# Tuning a nanobody against a nuclear transport factor 2 family protein

The starting design is a 113-residue nanobody set against a nuclear transport factor 2 family protein from Verrucomicrobiota. All structures and binding effects described here are predicted by computation, not measured.

Target sequence: MDTNNTISLPAVVASFLGAANRFDAVAAAACFTSDATFRDNGREFIGTAAIERLMTESNEVRPHITVTSAKVDGTTAGIVGTVVGNFPESPVELDFEFQLQDGKISQLTVS

Starting nanobody: QVQLQESGGGLVQPGGSLRLSCAASGTLLFLRDLGWYRQAPGKERELVASIDPFGDTNYAESVEGRFTISRDNVKNTLYLQMNSLKPEDTAMYYCRDDYRDSWGQGTQVTVSS

The predicted pose of the binder on its target:
Amino acid sequence: MDTNNTISLPAVVASFLGAANRFDAVAAAACFTSDATFRDNGREFIGTAAIERLMTESNEVRPHITVTSAKVDGTTAGIVGTVVGNFPESPVELDFEFQLQDGKISQLTVS
Amino acid sequence: QVQLQESGGGLVQPGGSLRLSCAASGTLLFLRDLGWYRQAPGKERELVASIDPFGDTNYAESVEGRFTISRDNVKNTLYLQMNSLKPEDTAMYYCRDDYRDSWGQGTQVTVSS
Repeated sequence: MDTNNTISLPAVVASFLGAANRFDAVAAAACFTSDATFRDNGREFIGTAAIERLMTESNEVRPHITVTSAKVDGTTAGIVGTVVGNFPESPVELDFEFQLQDGKISQLTVS
Repeated sequence: QVQLQESGGGLVQPGGSLRLSCAASGTLLFLRDLGWYRQAPGKERELVASIDPFGDTNYAESVEGRFTISRDNVKNTLYLQMNSLKPEDTAMYYCRDDYRDSWGQGTQVTVSS
């Protein structure tokens, strides 16, 4: 249905991406619900403390996420992002799937 | 596709040191549960050292204090620093991404006088 006119992001998703691109793990983790899950490569990390620690570790490669497309459907936001950083396979294209609850992220799946 | 390539093995005298490397392509190591395993002839592969996405490490009792696992996220490379090597450390050493069940081809470490 939506095409070129559906490019806005939910506020919390935009806040998360901004914090991630500033390498601010505390601010990025604060965008999540207290029991939120982060899923990557079949592994699941639960809670903001675990998410903050994971973000802290990933910031070593100074990743920068540029959104190339987005689709928002109710409480779900899917984005495609190009990630550039200090790693050999840079740049990479990743899919970010957000589930939202009460203005926060309750689940993020990266694939 | 994920590819892991070990290097740094060789022949060394007891008490010597070696540093093994595992270069990854097709995956990013910094979000992975990674490990070094070894297999001596006629034995099962055994975990030597592991590192999780948070950087927390674990070691087999037989190598603790002598071996150090580390990860360089910028180089996308896993390392095993092996000090005070003993003949019992002789084995083929493999790196592995535990969640993807991916193995490298291995690098031979031989400790003999």

Numbering runs sequentially along each chain, without an antibody scheme. The nanobody's CDR2 lies across the target's strand residue F45 and a helix bearing A50, R53 and L54. CDR1 stretches from the target's F87 to its D40 and R43, while CDR3 meets the target's N41 and R43. Every mutation is in the nanobody, and each variant is compared with the parent sequence, the best design so far.

## 1. F54K

What happens when F54 in CDR2 becomes lysine? The modelled interaction gets weaker. The phenylalanine rests against the target's F45, A50, R53 and L54, whereas the lysine variant cannot be placed reliably. A positive charge probably suits neither this largely nonpolar patch nor the arginine beside it.

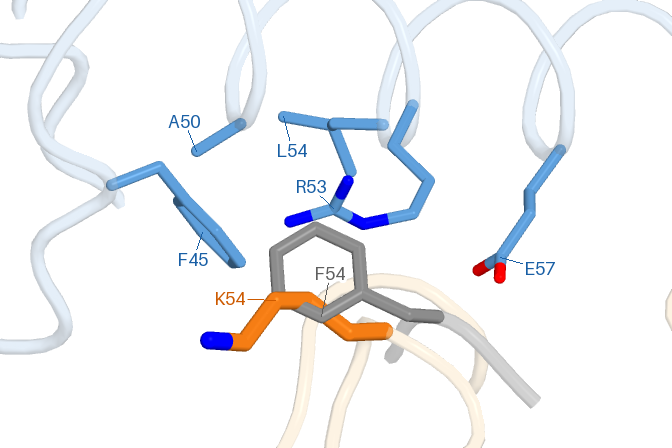
F54K beside target F45, A50, R53 and L54, with the old side chain gray, the new one orange and target residues blue. The close-ups each come from a single predicted structure, whose polar contacts are dashed; the description keeps to bonds found in a majority of the models.

## 2. D56S

How does D56S, also in CDR2, fare? It weakens the modelled interaction. The aspartate forms a salt bridge with the target's R53, and with serine the binding geometry becomes uncertain. Serine can hydrogen-bond but has no charge, so the missing ion pair is the likely cost.

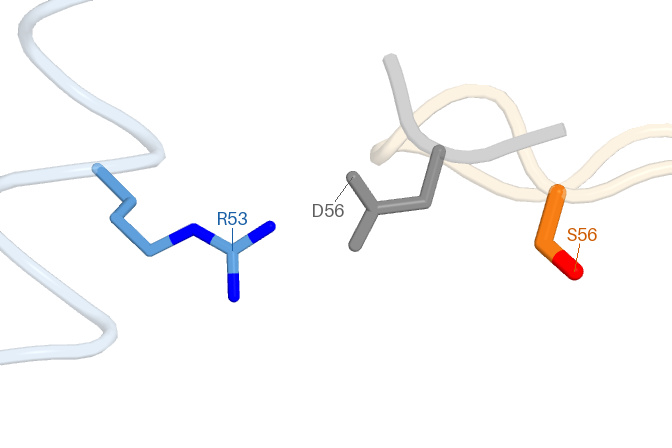
D56S beside target R53.

## 3. R32H

What does R32H do in CDR1? The modelled interaction is weaker, with no dependable arrangement of the complex. Arginine pairs with the target's D40 and lies against its N41. Histidine is shorter and mostly neutral, so it presumably cannot sustain that pairing.

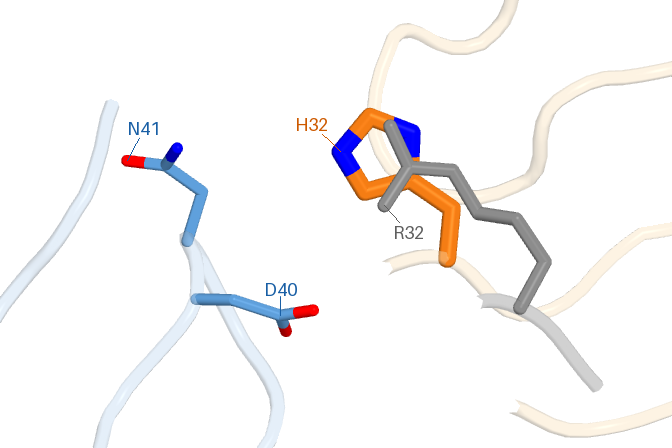
R32H beside target D40 and N41.

## 4. F54H

What about histidine in place of F54? A weaker modelled interaction results, and the nanobody's placement is unclear. Histidine keeps a flat ring, but a smaller and more polar one, which may be a poor match for the target's F45, A50 and L54.

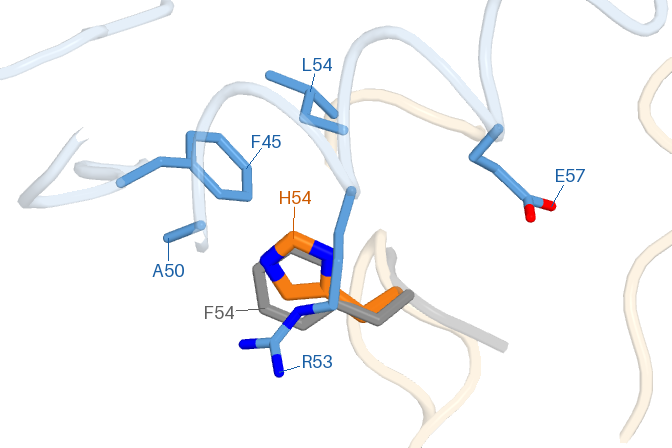
F54H beside target F45, A50, R53 and L54.

## 5. P53V

How does CDR2 respond to P53V? The modelled interaction weakens. Proline touches the target's F45, and the valine variant yields no trustworthy pose. Both residues are nonpolar, so the difference may lie in how proline's ring restrains the loop next to the nanobody's F54.

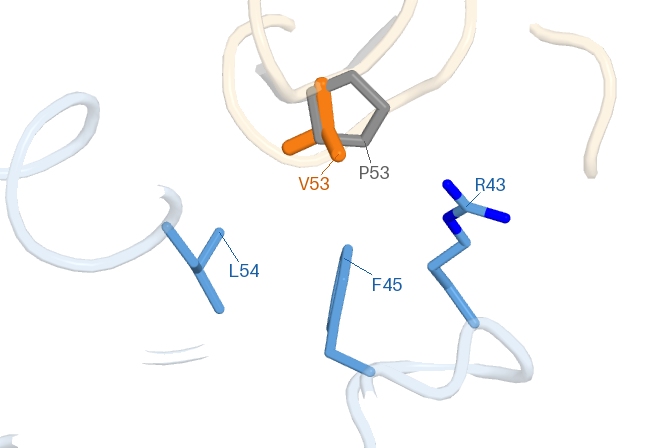
P53V beside target R43, F45 and L54.

## 6. L31D and F54V

What follows from combining L31D in CDR1 with F54V in CDR2? The pair makes the modelled interaction weaker and leaves the docking unresolved. Both original residues touch the target's L54. Aspartate brings charge to that nonpolar surface, and valine offers less bulk to cover it. Either could be responsible.

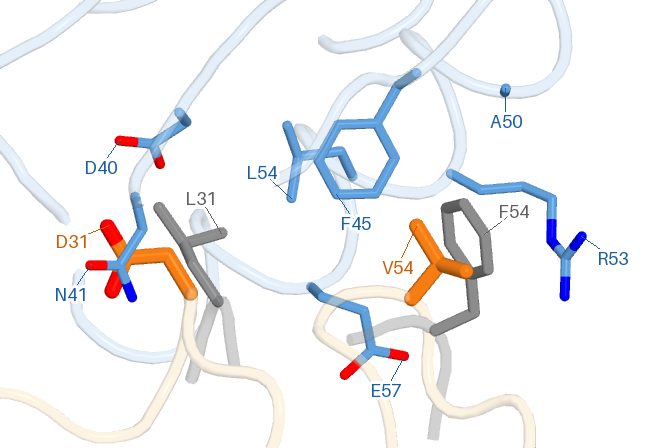
F54V and L31D beside target D40, F45, R53 and L54.

## 7. F54L

How does leucine do in place of F54? The modelled interaction is essentially unchanged. Leucine keeps contact with the target's F45, R53 and L54, loses A50, and hydrogen-bonds to R53 through backbone atoms. Elsewhere contacts are traded: the nanobody's D52 and R71 gain salt bridges to the target's R43 and E57, while its R32 loses the one to D40.

Nonpolar bulk thus seems to matter more here than aromaticity. With no net gain, the parent sequence keeps F54.

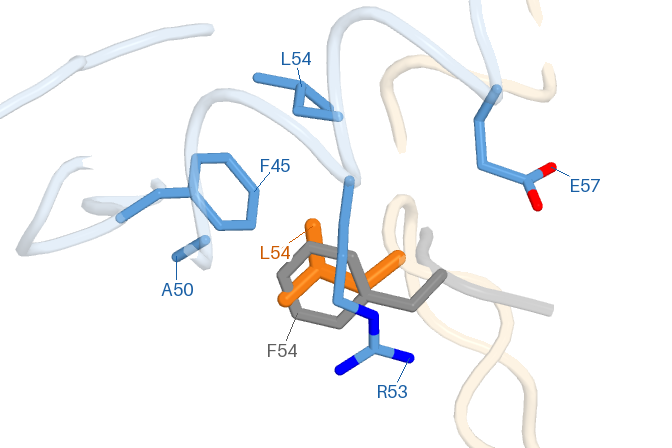
F54L beside target F45, A50, R53 and L54.

## 8. G55K

What is the effect of G55K in CDR2? The modelled interaction gets stronger. Glycine makes no steady contact, whereas lysine lies along the target's E57 and forms salt bridges with both E57 and E60. Its long, positively charged side chain appears well matched to this acidic stretch of helix. G55K joins the parent sequence.

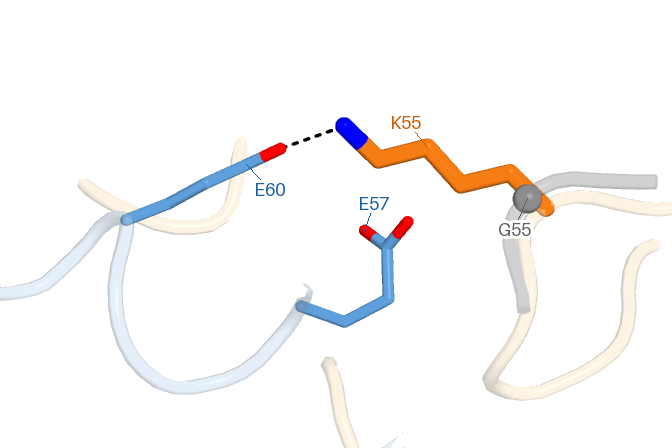
G55K beside target E57 and E60.

## 9. D33R and R100L

What comes of D33R in CDR1 together with R100L in CDR3? The modelled interaction becomes much weaker, and no reliable complex emerges. In the parent sequence, D33 forms a salt bridge with the target's R43, while R100 only grazes its N41. Facing one arginine with another is the likelier problem, although the two mutations are not tested separately.

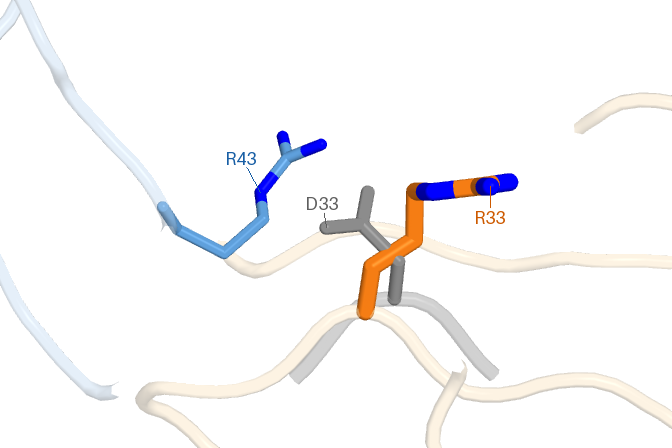
D33R beside target R43.

## 10. K55S and Y99F

How do K55S in CDR2 and Y99F in CDR3 fare together? They weaken the modelled interaction. Serine hydrogen-bonds to the target's E57 but gives up both of lysine's salt bridges. Phenylalanine touches the target's G42 and R43 just as tyrosine does. That points to the lost charge as the cause, without proving it.

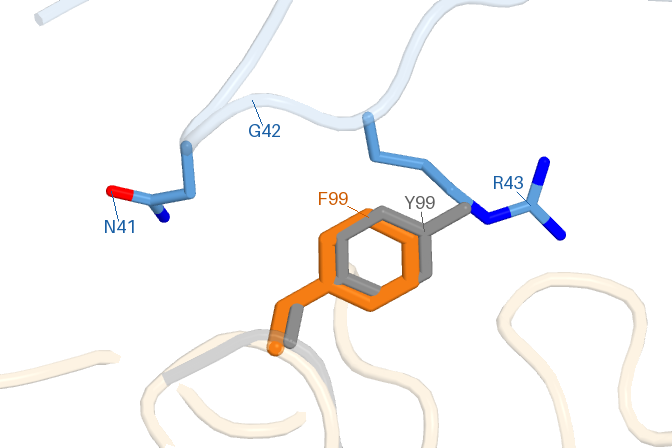
Y99F beside target N41, G42 and R43.

## 11. L31T and Y99N

What happens with L31T in CDR1 and Y99N in CDR3? The modelled interaction gets much stronger. Leucine touches only the target's L54. Threonine keeps that contact, adds F45 and D40, and hydrogen-bonds to D40. Asparagine stays against the target's R43 but no longer meets G42.

The nanobody's R32 also gains hydrogen bonds to the backbone of the target's D40 and N41. Smaller polar neighbours may let it settle more closely, though neither mutation can take the credit alone. Both enter the parent sequence.

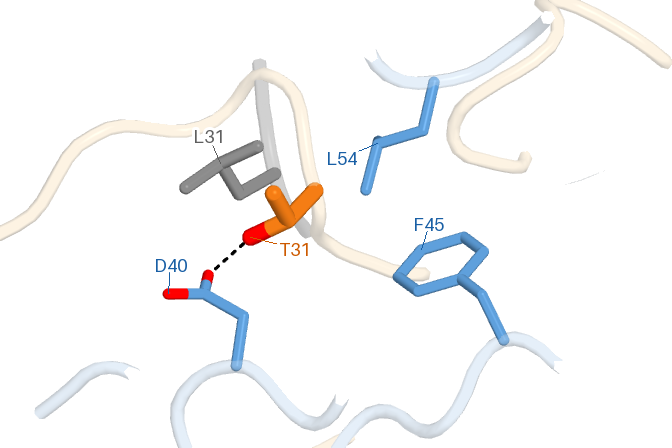
L31T beside target D40, F45 and L54.

## 12. R32N

What does asparagine do in place of R32? It leaves the modelled interaction much weaker. Arginine now supplies a salt bridge to the target's D40 and hydrogen bonds to the backbone of D40 and N41. Asparagine merely brushes those residues and R43. Taken with R32H, this suggests that the position needs both reach and positive charge.

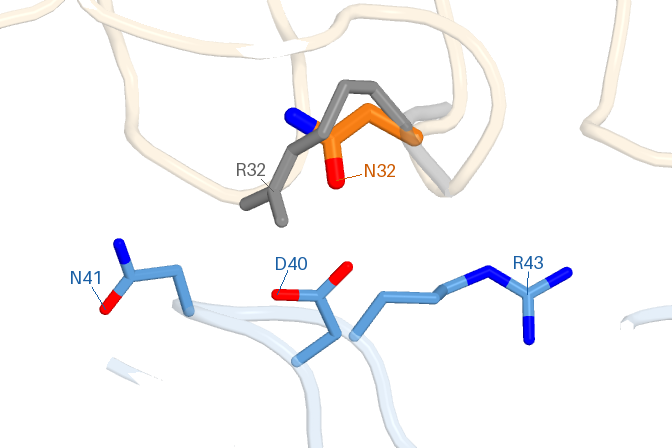
R32N beside target D40, N41 and R43.

## 13. L28I

How does L28I in CDR1 compare? The modelled interaction comes out weaker. Leucine and isoleucine both touch the target's F87, so the contacts do not explain the difference. Isoleucine branches nearer the backbone, which might alter the fit.

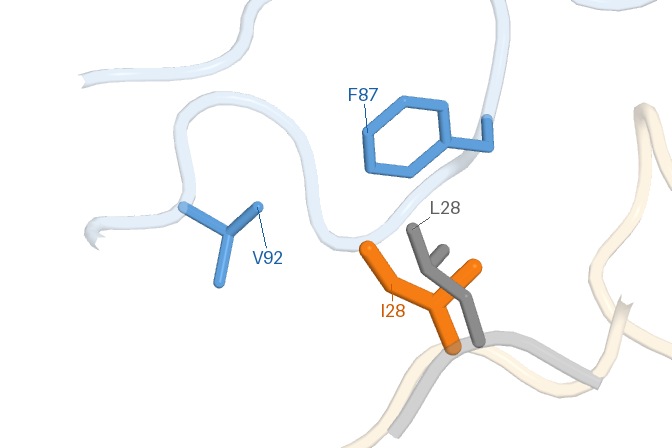
L28I beside target F87 and V92.

## 14. N99S

What follows from N99S in CDR3? The modelled interaction weakens. Asparagine rests against the target's R43, whereas serine hardly reaches R43 or N41. The nanobody's R32 also loses its hydrogen bonds to the target backbone. Being small and polar is apparently not enough, and asparagine may help hold that network in place.

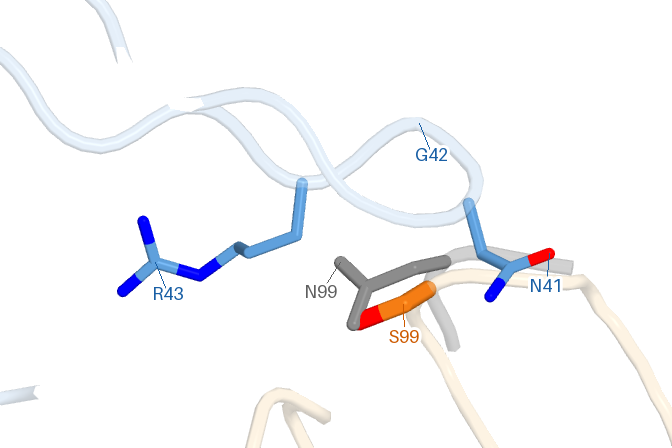
N99S beside target N41, G42 and R43.

## 15. L34V

What is the result of L34V in CDR1? It strengthens the modelled interaction. Neither leucine nor valine makes steady contact with the target, so the effect is probably indirect, perhaps a shift in how the loops sit. The nanobody's F30, K55 and R71 gain contacts with the target's E57, the last as a salt bridge, while its T31 loses touch with F45. L34V is carried into the parent sequence.

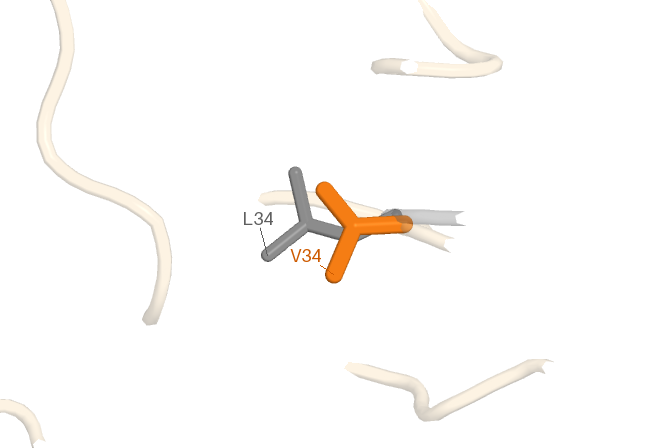
L34V, with no target residue close enough to be drawn.

## 16. K55I

How does isoleucine fare in place of K55? The modelled interaction is much weaker. Isoleucine still touches the target's E57, but the salt bridges to E57 and E60 are gone. In line with G55K and the variant carrying K55S, charge pairing seems to be what this position contributes.

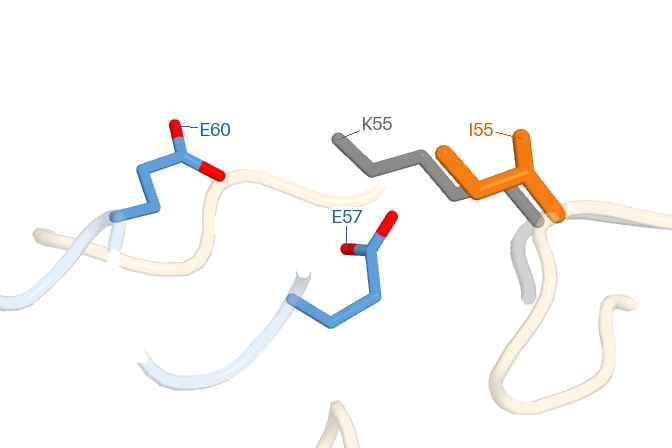
K55I beside target E57 and E60.

## What the predictions favor

The best design carries L31T, L34V, G55K and Y99N. Its interface is confidently predicted, and its modelled interaction is much stronger than the starting design's.

Final nanobody: QVQLQESGGGLVQPGGSLRLSCAASGTLLFTRDVGWYRQAPGKERELVASIDPFKDTNYAESVEGRFTISRDNVKNTLYLQMNSLKPEDTAMYYCRDDNRDSWGQGTQVTVSS

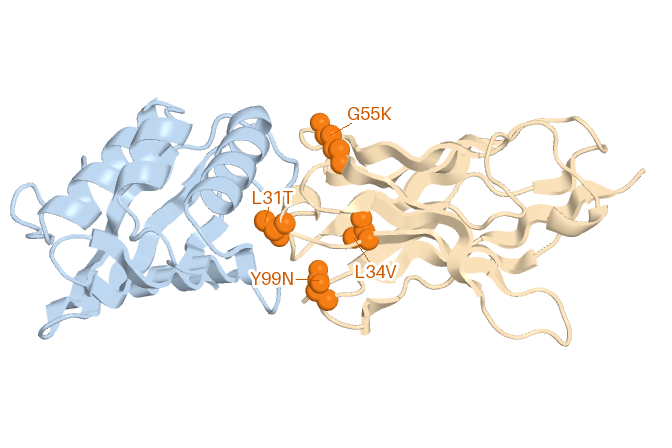
The whole final complex, with the target pale blue, the nanobody pale orange and side chains that differ from the start as orange spheres.

The predictions favor a nonpolar centre flanked by matched charges. Over the target's F45 and L54, the nanobody does best with proline at 53 and a sizeable hydrophobic residue at 54, either phenylalanine or leucine. Around them, its R32 pairs with the target's D40, D33 with R43, K55 with E57 and E60, and, in the starting design, D56 with R53.

Near the target's D40 to R43, the nanobody's T31 and N99 are favored as a pair. The predictions also prefer leucine at nanobody position 28, against the target's F87, and valine at 34, away from direct contact.

They disfavor charged or polar side chains at nanobody position 54, shorter neutral ones at 32, loss of charge at 55 or 56, serine at 99, and probably a positive charge at 33, facing the target's R43.